Scientist: The target is a glutaredoxin domain-containing protein from Sordariomycetes: MDAAKTKAQQMIDENAVMVFSKSYCPYCQNTKRILGQHKAKFLAYELNQESDGDAIQRALLEMTGQRTVPNIFINKKHIGGNSDLEKIKSAELDSMLKDAGAI

The starting design is an 83-residue minibinder: SMEAKINEYEDLYPEFDAESRRLFEQVEIAAEDSEFNADQAEKVGGEEAARLRRQSRQYRARFERSYARFERAFGEQLRRQNQ

Folding the sequences together gives this model.
Amino acid sequence: MDAAKTKAQQMIDENAVMVFSKSYCPYCQNTKRILGQHKAKFLAYELNQESDGDAIQRALLEMTGQRTVPNIFINKKHIGGNSDLEKIKSAELDSMLKDAGAI
Amino acid sequence: SMEAKINEYEDLYPEFDAESRRLFEQVEIAAEDSEFNADQAEKVGGEEAARLRRQSRQYRARFERSYARFERAFGEQLRRQNQ
Repeated sequence: MDAAKTKAQQMIDENAVMVFSKSYCPYCQNTKRILGQHKAKFLAYELNQESDGDAIQRALLEMTGQRTVPNIFINKKHIGGNSDLEKIKSAELDSMLKDAGAI
Repeated sequence: SMEAKINEYEDLYPEFDAESRRLFEQVEIAAEDSEFNADQAEKVGGEEAARLRRQSRQYRARFERSYARFERAFGEQLRRQNQ
């Protein structure tokens, strides 16, 4: 397993909510807004601001089949992107976040 | 589509020099802004929807200009690297 896959998996494992993001992406900003409305603790890794950002993004593609950002994990489970997060009803998302320890 | 054009270059990201990378980021930004505004327009009505659709079209035009710029720059990079 290469260093990028190891690091991506570690971030997923260590954070109740992990968002792989790009700081200029409006879908990423919307994901952060939704999570903020639920008062969730989350880590956002801004791929465009990190020297290993491209390598991490490629690793995520190999791990999940998703190259796009936001790339969202809750309780180590791959949620998908912003549209996938939006499909989760508010009460269900609260429950998932509580189970993950993010609220 | 904008997505198809972007996806064509996904495997080549590691090979972009700094200028090609910078230009491709501008392509991605324009595409994402265009798509986001179109998506938001579907959730509202009336003048707000019309305004969002206009913004989406403006970002689509920016995408086309940025994409042409990127392709020229990356093509030049590849030609120089193959010499």

Where do they meet?

Colleague: All structures and binding effects here are computed, not measured. The binder's second helix lays Ile29, Glu32 and Phe36 across a target patch built around the rings of Tyr24, Pro26 and Tyr27. On either side, its Arg21 and Lys43 form salt bridges with target Asp54 and Glu86. The first helix rests against target Arg58 and Arg67.

Scientist: Each round makes replacements in the best design so far. What happens with glutamate 28 to arginine plus glutamate 32 to asparagine?

Colleague: Predicted affinity falls sharply. Binder Glu28 grazes target Lys22 and Tyr24, while Glu32 sits against target Cys25 and Pro26. The variant has no reliable bound structure, so its contacts are unknown, and this round cannot separate the two replacements.

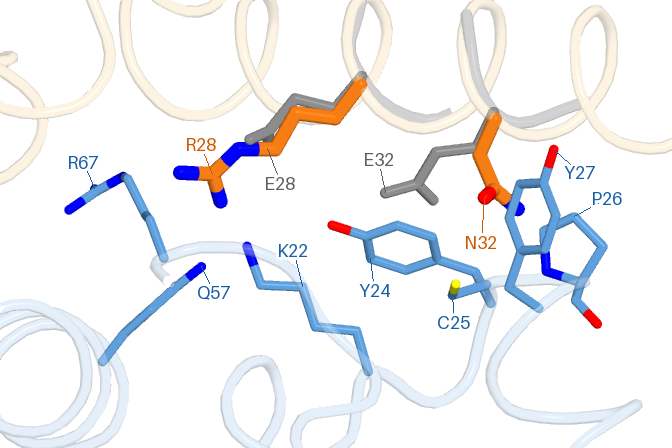
Glutamate 28 to arginine and glutamate 32 to asparagine, overlaid on the earlier pose, with old side chains gray, new ones orange and target residues, including Lys22, Tyr24 and Pro26, blue. Here and below, any dashes link polar atoms that lie close in one sampled model; the text counts only contacts that most of the models share.

Scientist: And phenylalanine 36 to asparagine with aspartate 39 to methionine?

Colleague: That scores far below the start. Binder Phe36 nestles against target Pro26, Tyr27 and Asn30, and Asp39 hydrogen-bonds to that tyrosine. The variant cannot be placed with confidence, plausibly because it gives up both a broad ring and a polar partner for the tyrosine.

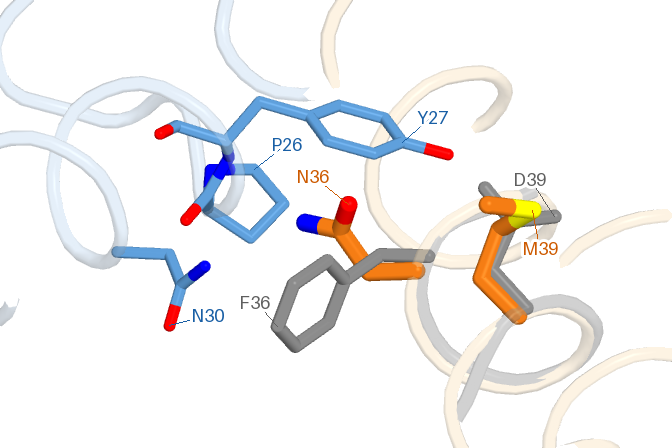
Phenylalanine 36 to asparagine and aspartate 39 to methionine, overlaid on the earlier pose beside target Pro26, Tyr27 and Asn30.

Scientist: What about glutamate 28 to arginine alone?

Colleague: It is predicted to be very harmful. Although the glutamate only brushes target Lys22 and Tyr24, arginine leaves the binding arrangement uncertain. A long, positive side chain may be repelled by that lysine.

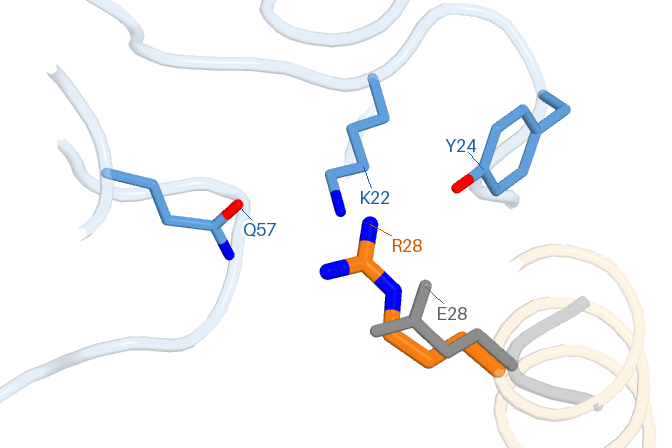
Glutamate 28 to arginine, overlaid on the earlier pose near target Lys22, Tyr24 and Gln57.

Scientist: How does glutamate 35 to lysine fare?

Colleague: It is predicted to be harmless, but brings no gain and is not kept. The backbone hydrogen bond with target Tyr27 survives, and lysine adds some packing there. Charge seems to matter little to this contact.

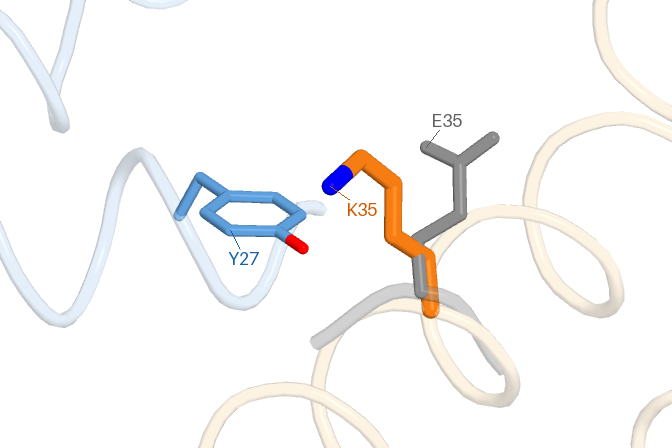
Glutamate 35 to lysine beside target Tyr27.

Scientist: And aspartate 39 to methionine by itself?

Colleague: Predicted affinity falls steeply. Methionine is a poor substitute for the carboxylate that hydrogen-bonds to target Tyr27, and no dependable complex emerges. That suggests the bond matters even with binder Phe36 intact.

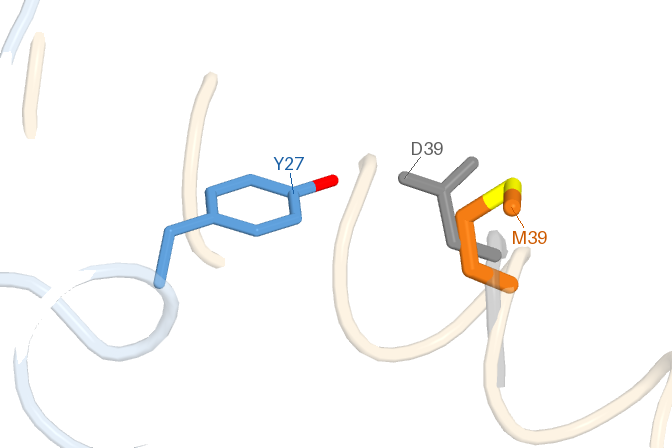
Aspartate 39 to methionine beside target Tyr27.

Scientist: What comes of arginine 21 to glutamine with aspartate 39 to tryptophan?

Colleague: The pair scores far below the start, which remains the best design so far. Neutral glutamine cannot keep the salt bridge to target Asp54, and tryptophan puts bulk where aspartate bonds to target Tyr27. Either could contribute, though the new contacts cannot be reliably modelled.

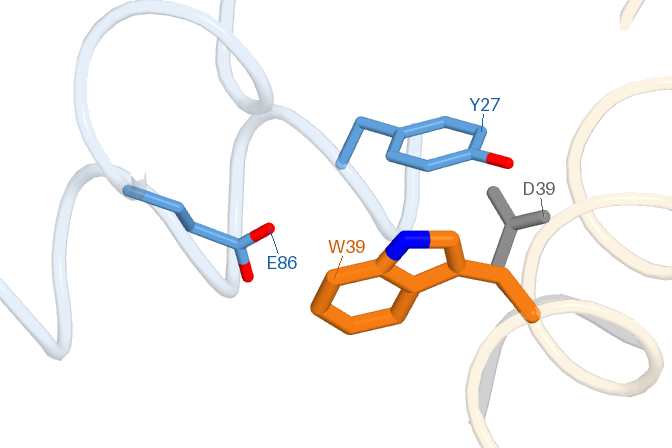
Aspartate 39 to tryptophan, overlaid on the earlier pose near target Tyr27 and Glu86.

Scientist: What does glutamate 32 to glycine do?

Colleague: Predicted affinity rises, making this the best design so far. Glutamate presses against target Cys25 and Pro26, whereas glycine just skims Pro26 and Tyr27. Meanwhile, binder Glu25 gains contact with target Tyr24. Glycine usually costs helix stability, but removing the side chain may let this helix settle more comfortably onto the patch.

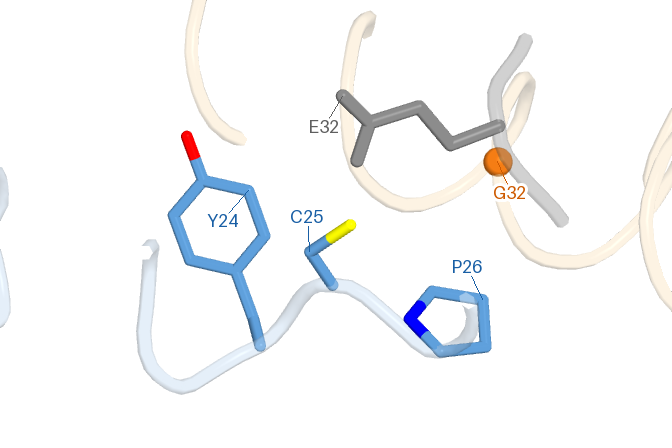
Glutamate 32 to glycine near target Tyr24, Cys25 and Pro26.

Scientist: With Gly32 in place, how about isoleucine 29 to leucine and glutamate 35 to arginine?

Colleague: Together they are predicted to be very harmful. Beforehand, binder Ile29 leans on target Tyr24 and Glu35 hardly reaches target Tyr27. Afterward, the binder's placement is unclear. The earlier tolerance of lysine at 35 casts suspicion on position 29.

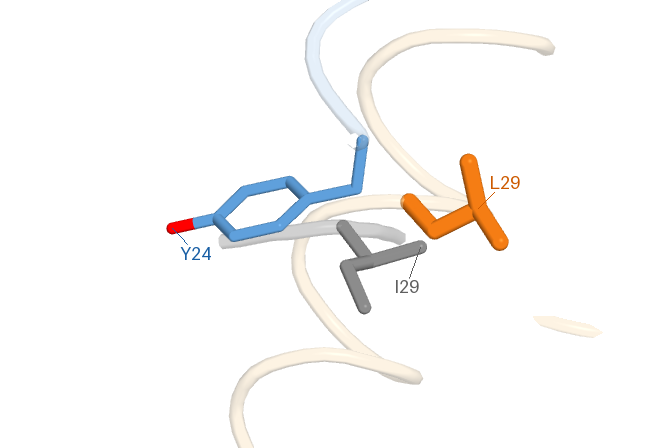
Isoleucine 29 to leucine beside target Tyr24.

Scientist: And isoleucine 29 to leucine on its own?

Colleague: It also scores far below the best design so far, so arginine is not needed for the loss. There is no trustworthy structure to inspect. Leucine matches isoleucine in size but branches farther from the backbone, suggesting that target Tyr24 needs a particular shape against it.

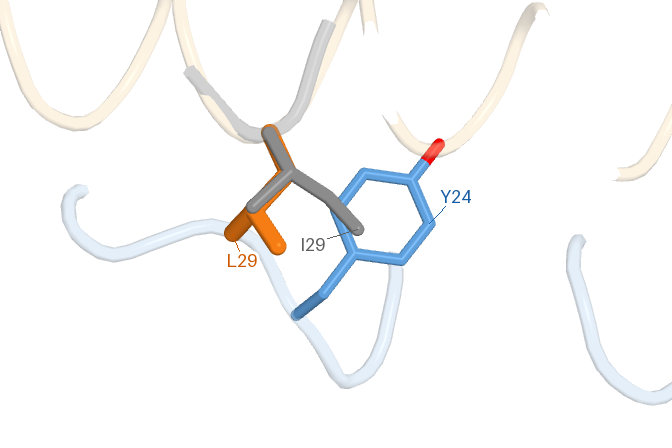
Isoleucine 29 to leucine alone, with target Tyr24.

Scientist: What about phenylalanine 36 to leucine?

Colleague: Predicted affinity falls a long way, and the binder finds no convincing position. Leucine is still hydrophobic, but probably cannot span target Pro26, Tyr27 and Asn30 as the flat aromatic ring does.

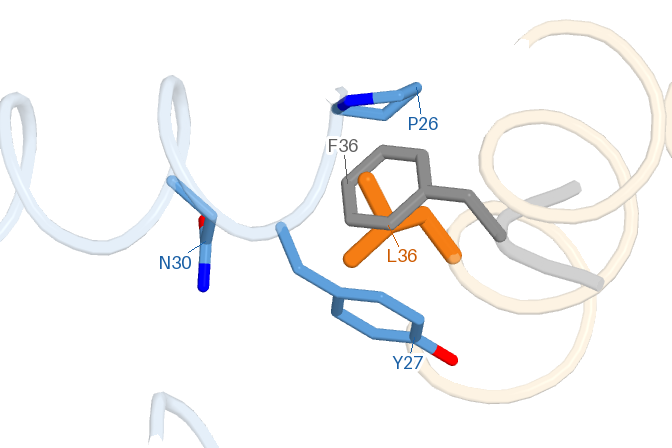
Phenylalanine 36 to leucine among target Pro26, Tyr27 and Asn30.

Scientist: How do glutamate 10 to glutamine and aspartate 33 to tryptophan fare?

Colleague: They score far above the best design so far, and both are kept. Binder Gln10 still lies against target Arg67, though the salt bridge is gone. Trp33 rests on target Pro26, which aspartate scarcely reached. Aromatic rings stack well on proline, a plausible source of the gain, but neither replacement is tested alone.

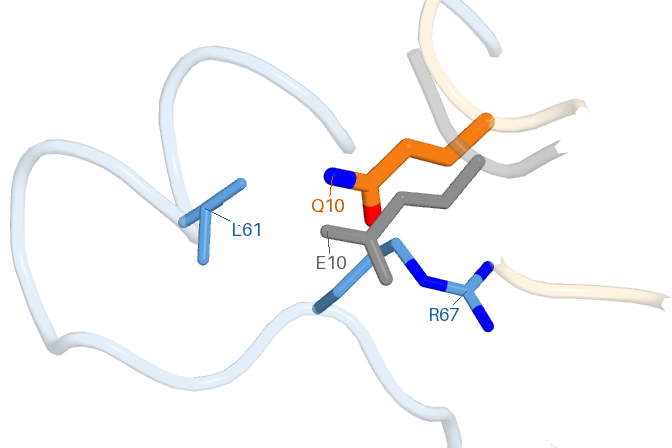
Glutamate 10 to glutamine near target Leu61 and Arg67.

Scientist: And tyrosine 13 to alanine?

Colleague: That is predicted to be helpful and carries forward. By now binder Tyr13 sits against target Asp54, and alanine makes only a glancing contact there. Removing a bulky ring might relieve crowding, but the contacts do not really explain the gain.

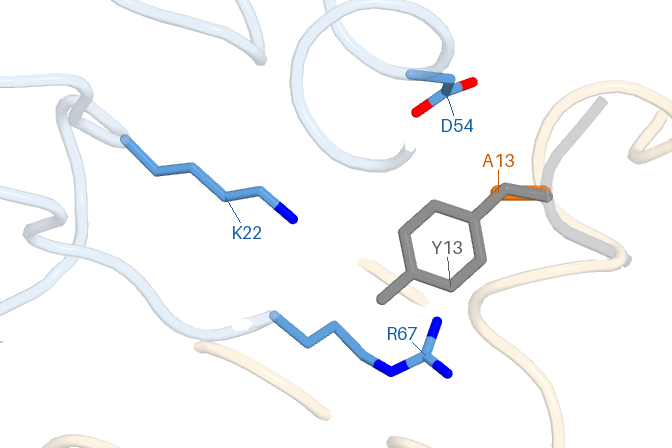
Tyrosine 13 to alanine near target Lys22, Asp54 and Arg67.

Scientist: What happens with glutamine 10 to tyrosine?

Colleague: Predicted affinity is about level, so glutamine stays. Both side chains lie along target Arg67, while binder Pro14 loses its contact with target Asp54 in the variant. The larger ring appears to fit without offering a net benefit.

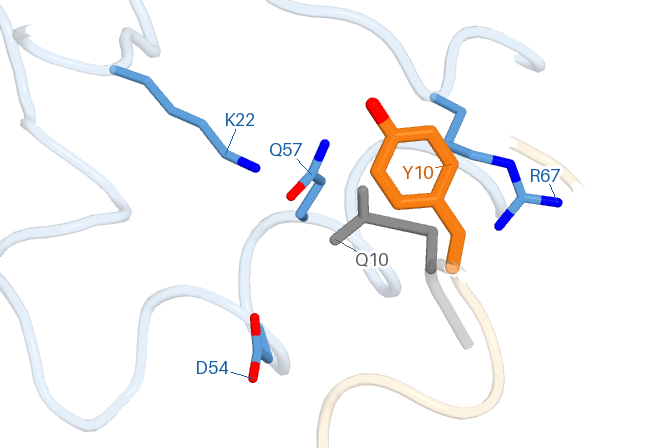
Glutamine 10 to tyrosine near target Asp54, Gln57 and Arg67.

Scientist: How about glutamate 3 to glutamine with asparagine 7 to aspartate?

Colleague: Predicted affinity rises, and this becomes the best design so far. Both original residues make only faint contact. Now binder Gln3 meets target Thr68, Asp7 forms a salt bridge with target Arg67, and Gln10 also reaches target Gln57. The new charge pair suits this arginine-bearing loop, although its share of the gain is unknown.

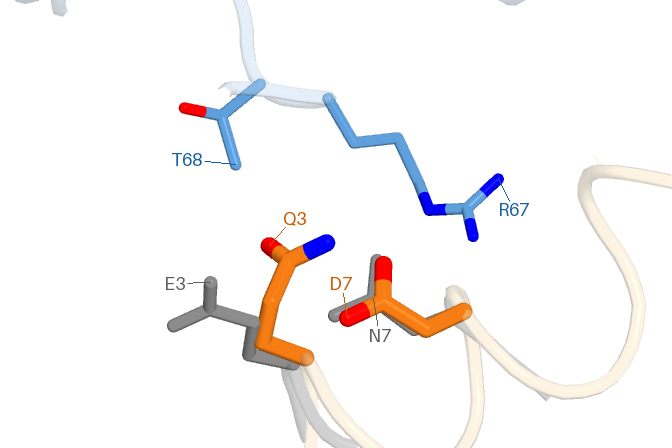
Glutamate 3 to glutamine and asparagine 7 to aspartate beside target Arg67 and Thr68.

Scientist: And aspartate 11 to glutamate with tryptophan 33 to leucine?

Colleague: This scores below the best design so far, so neither is kept. Binder Glu11 retains the salt bridges to target Arg58 and Arg67 and adds a backbone hydrogen bond with Arg58. Leu33 still touches target Pro26. Leucine may cover the proline less well, or the longer glutamate may cost more to hold still; the contacts do not settle it.

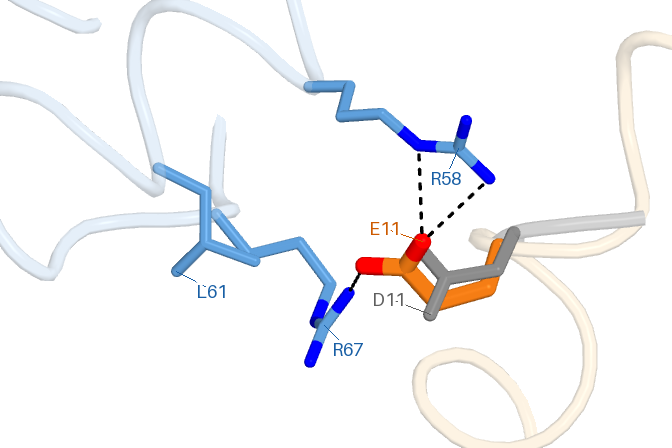
Aspartate 11 to glutamate near target Arg58, Leu61 and Arg67.

Scientist: What about glutamate 28 to histidine with phenylalanine 36 to isoleucine?

Colleague: The pair is predicted to be very harmful and is dropped. Binder Glu28 by now forms a salt bridge with target Lys22 and hydrogen-bonds to Tyr24, while Phe36 still covers target Pro26, Tyr27 and Asn30. The variant's binding geometry is unresolved, but losing either the negative charge or the aromatic ring could hurt, consistent with earlier rounds.

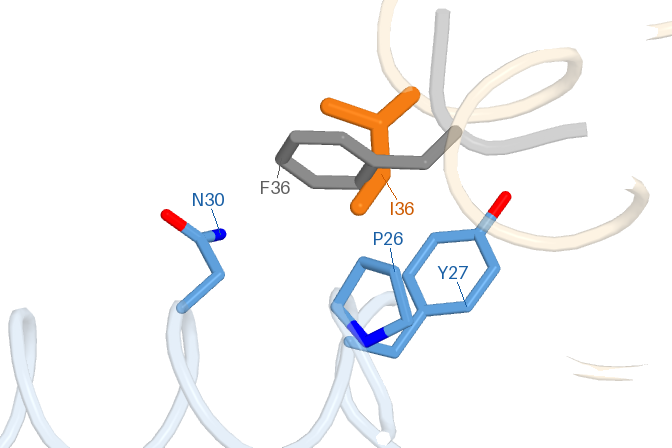
Phenylalanine 36 to isoleucine among target Pro26, Tyr27 and Asn30.

Scientist: Which design ranks highest overall?

Colleague: The one carrying Gln3, Asp7, Gln10, Ala13, Gly32 and Trp33 scores far above the start and has a confidently modelled interface: SMQAKIDEYQDLAPEFDAESRRLFEQVEIAAGWSEFNADQAEKVGGEEAARLRRQSRQYRARFERSYARFERAFGEQLRRQNQ

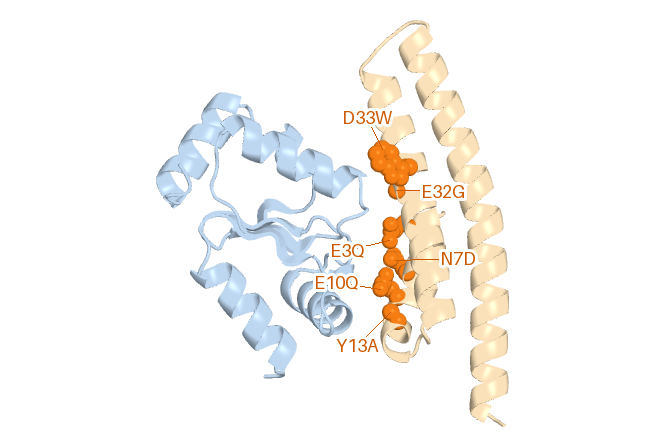
The final complex, with the target pale blue, the binder pale orange and side chains that differ from the start as orange spheres.

Scientist: So what does this target want from a binder?

Colleague: The predictions favor closely fitted side chains on the second helix: Ile29 against target Tyr24, Phe36 across target Pro26, Tyr27 and Asn30, and Asp39 hydrogen-bonding to that Tyr27. They prefer small residues at binder positions 13 and 32. Tryptophan at 33, over the target's proline, also looks favorable, though only paired replacements support it.

Around that core, they favor complementary charges: binder Asp7 and Asp11 at the target's arginines, and Glu28 at target Lys22. Binder Arg21 and Lys43 pair with target Asp54 and Glu86, but neither is tested alone. Binder position 10 tolerates tyrosine, and 35 lysine. The replacements to avoid, by these predictions, are arginine at 28, a hydrophobic residue at 39, and even seemingly mild ones such as leucine at 29 or 36.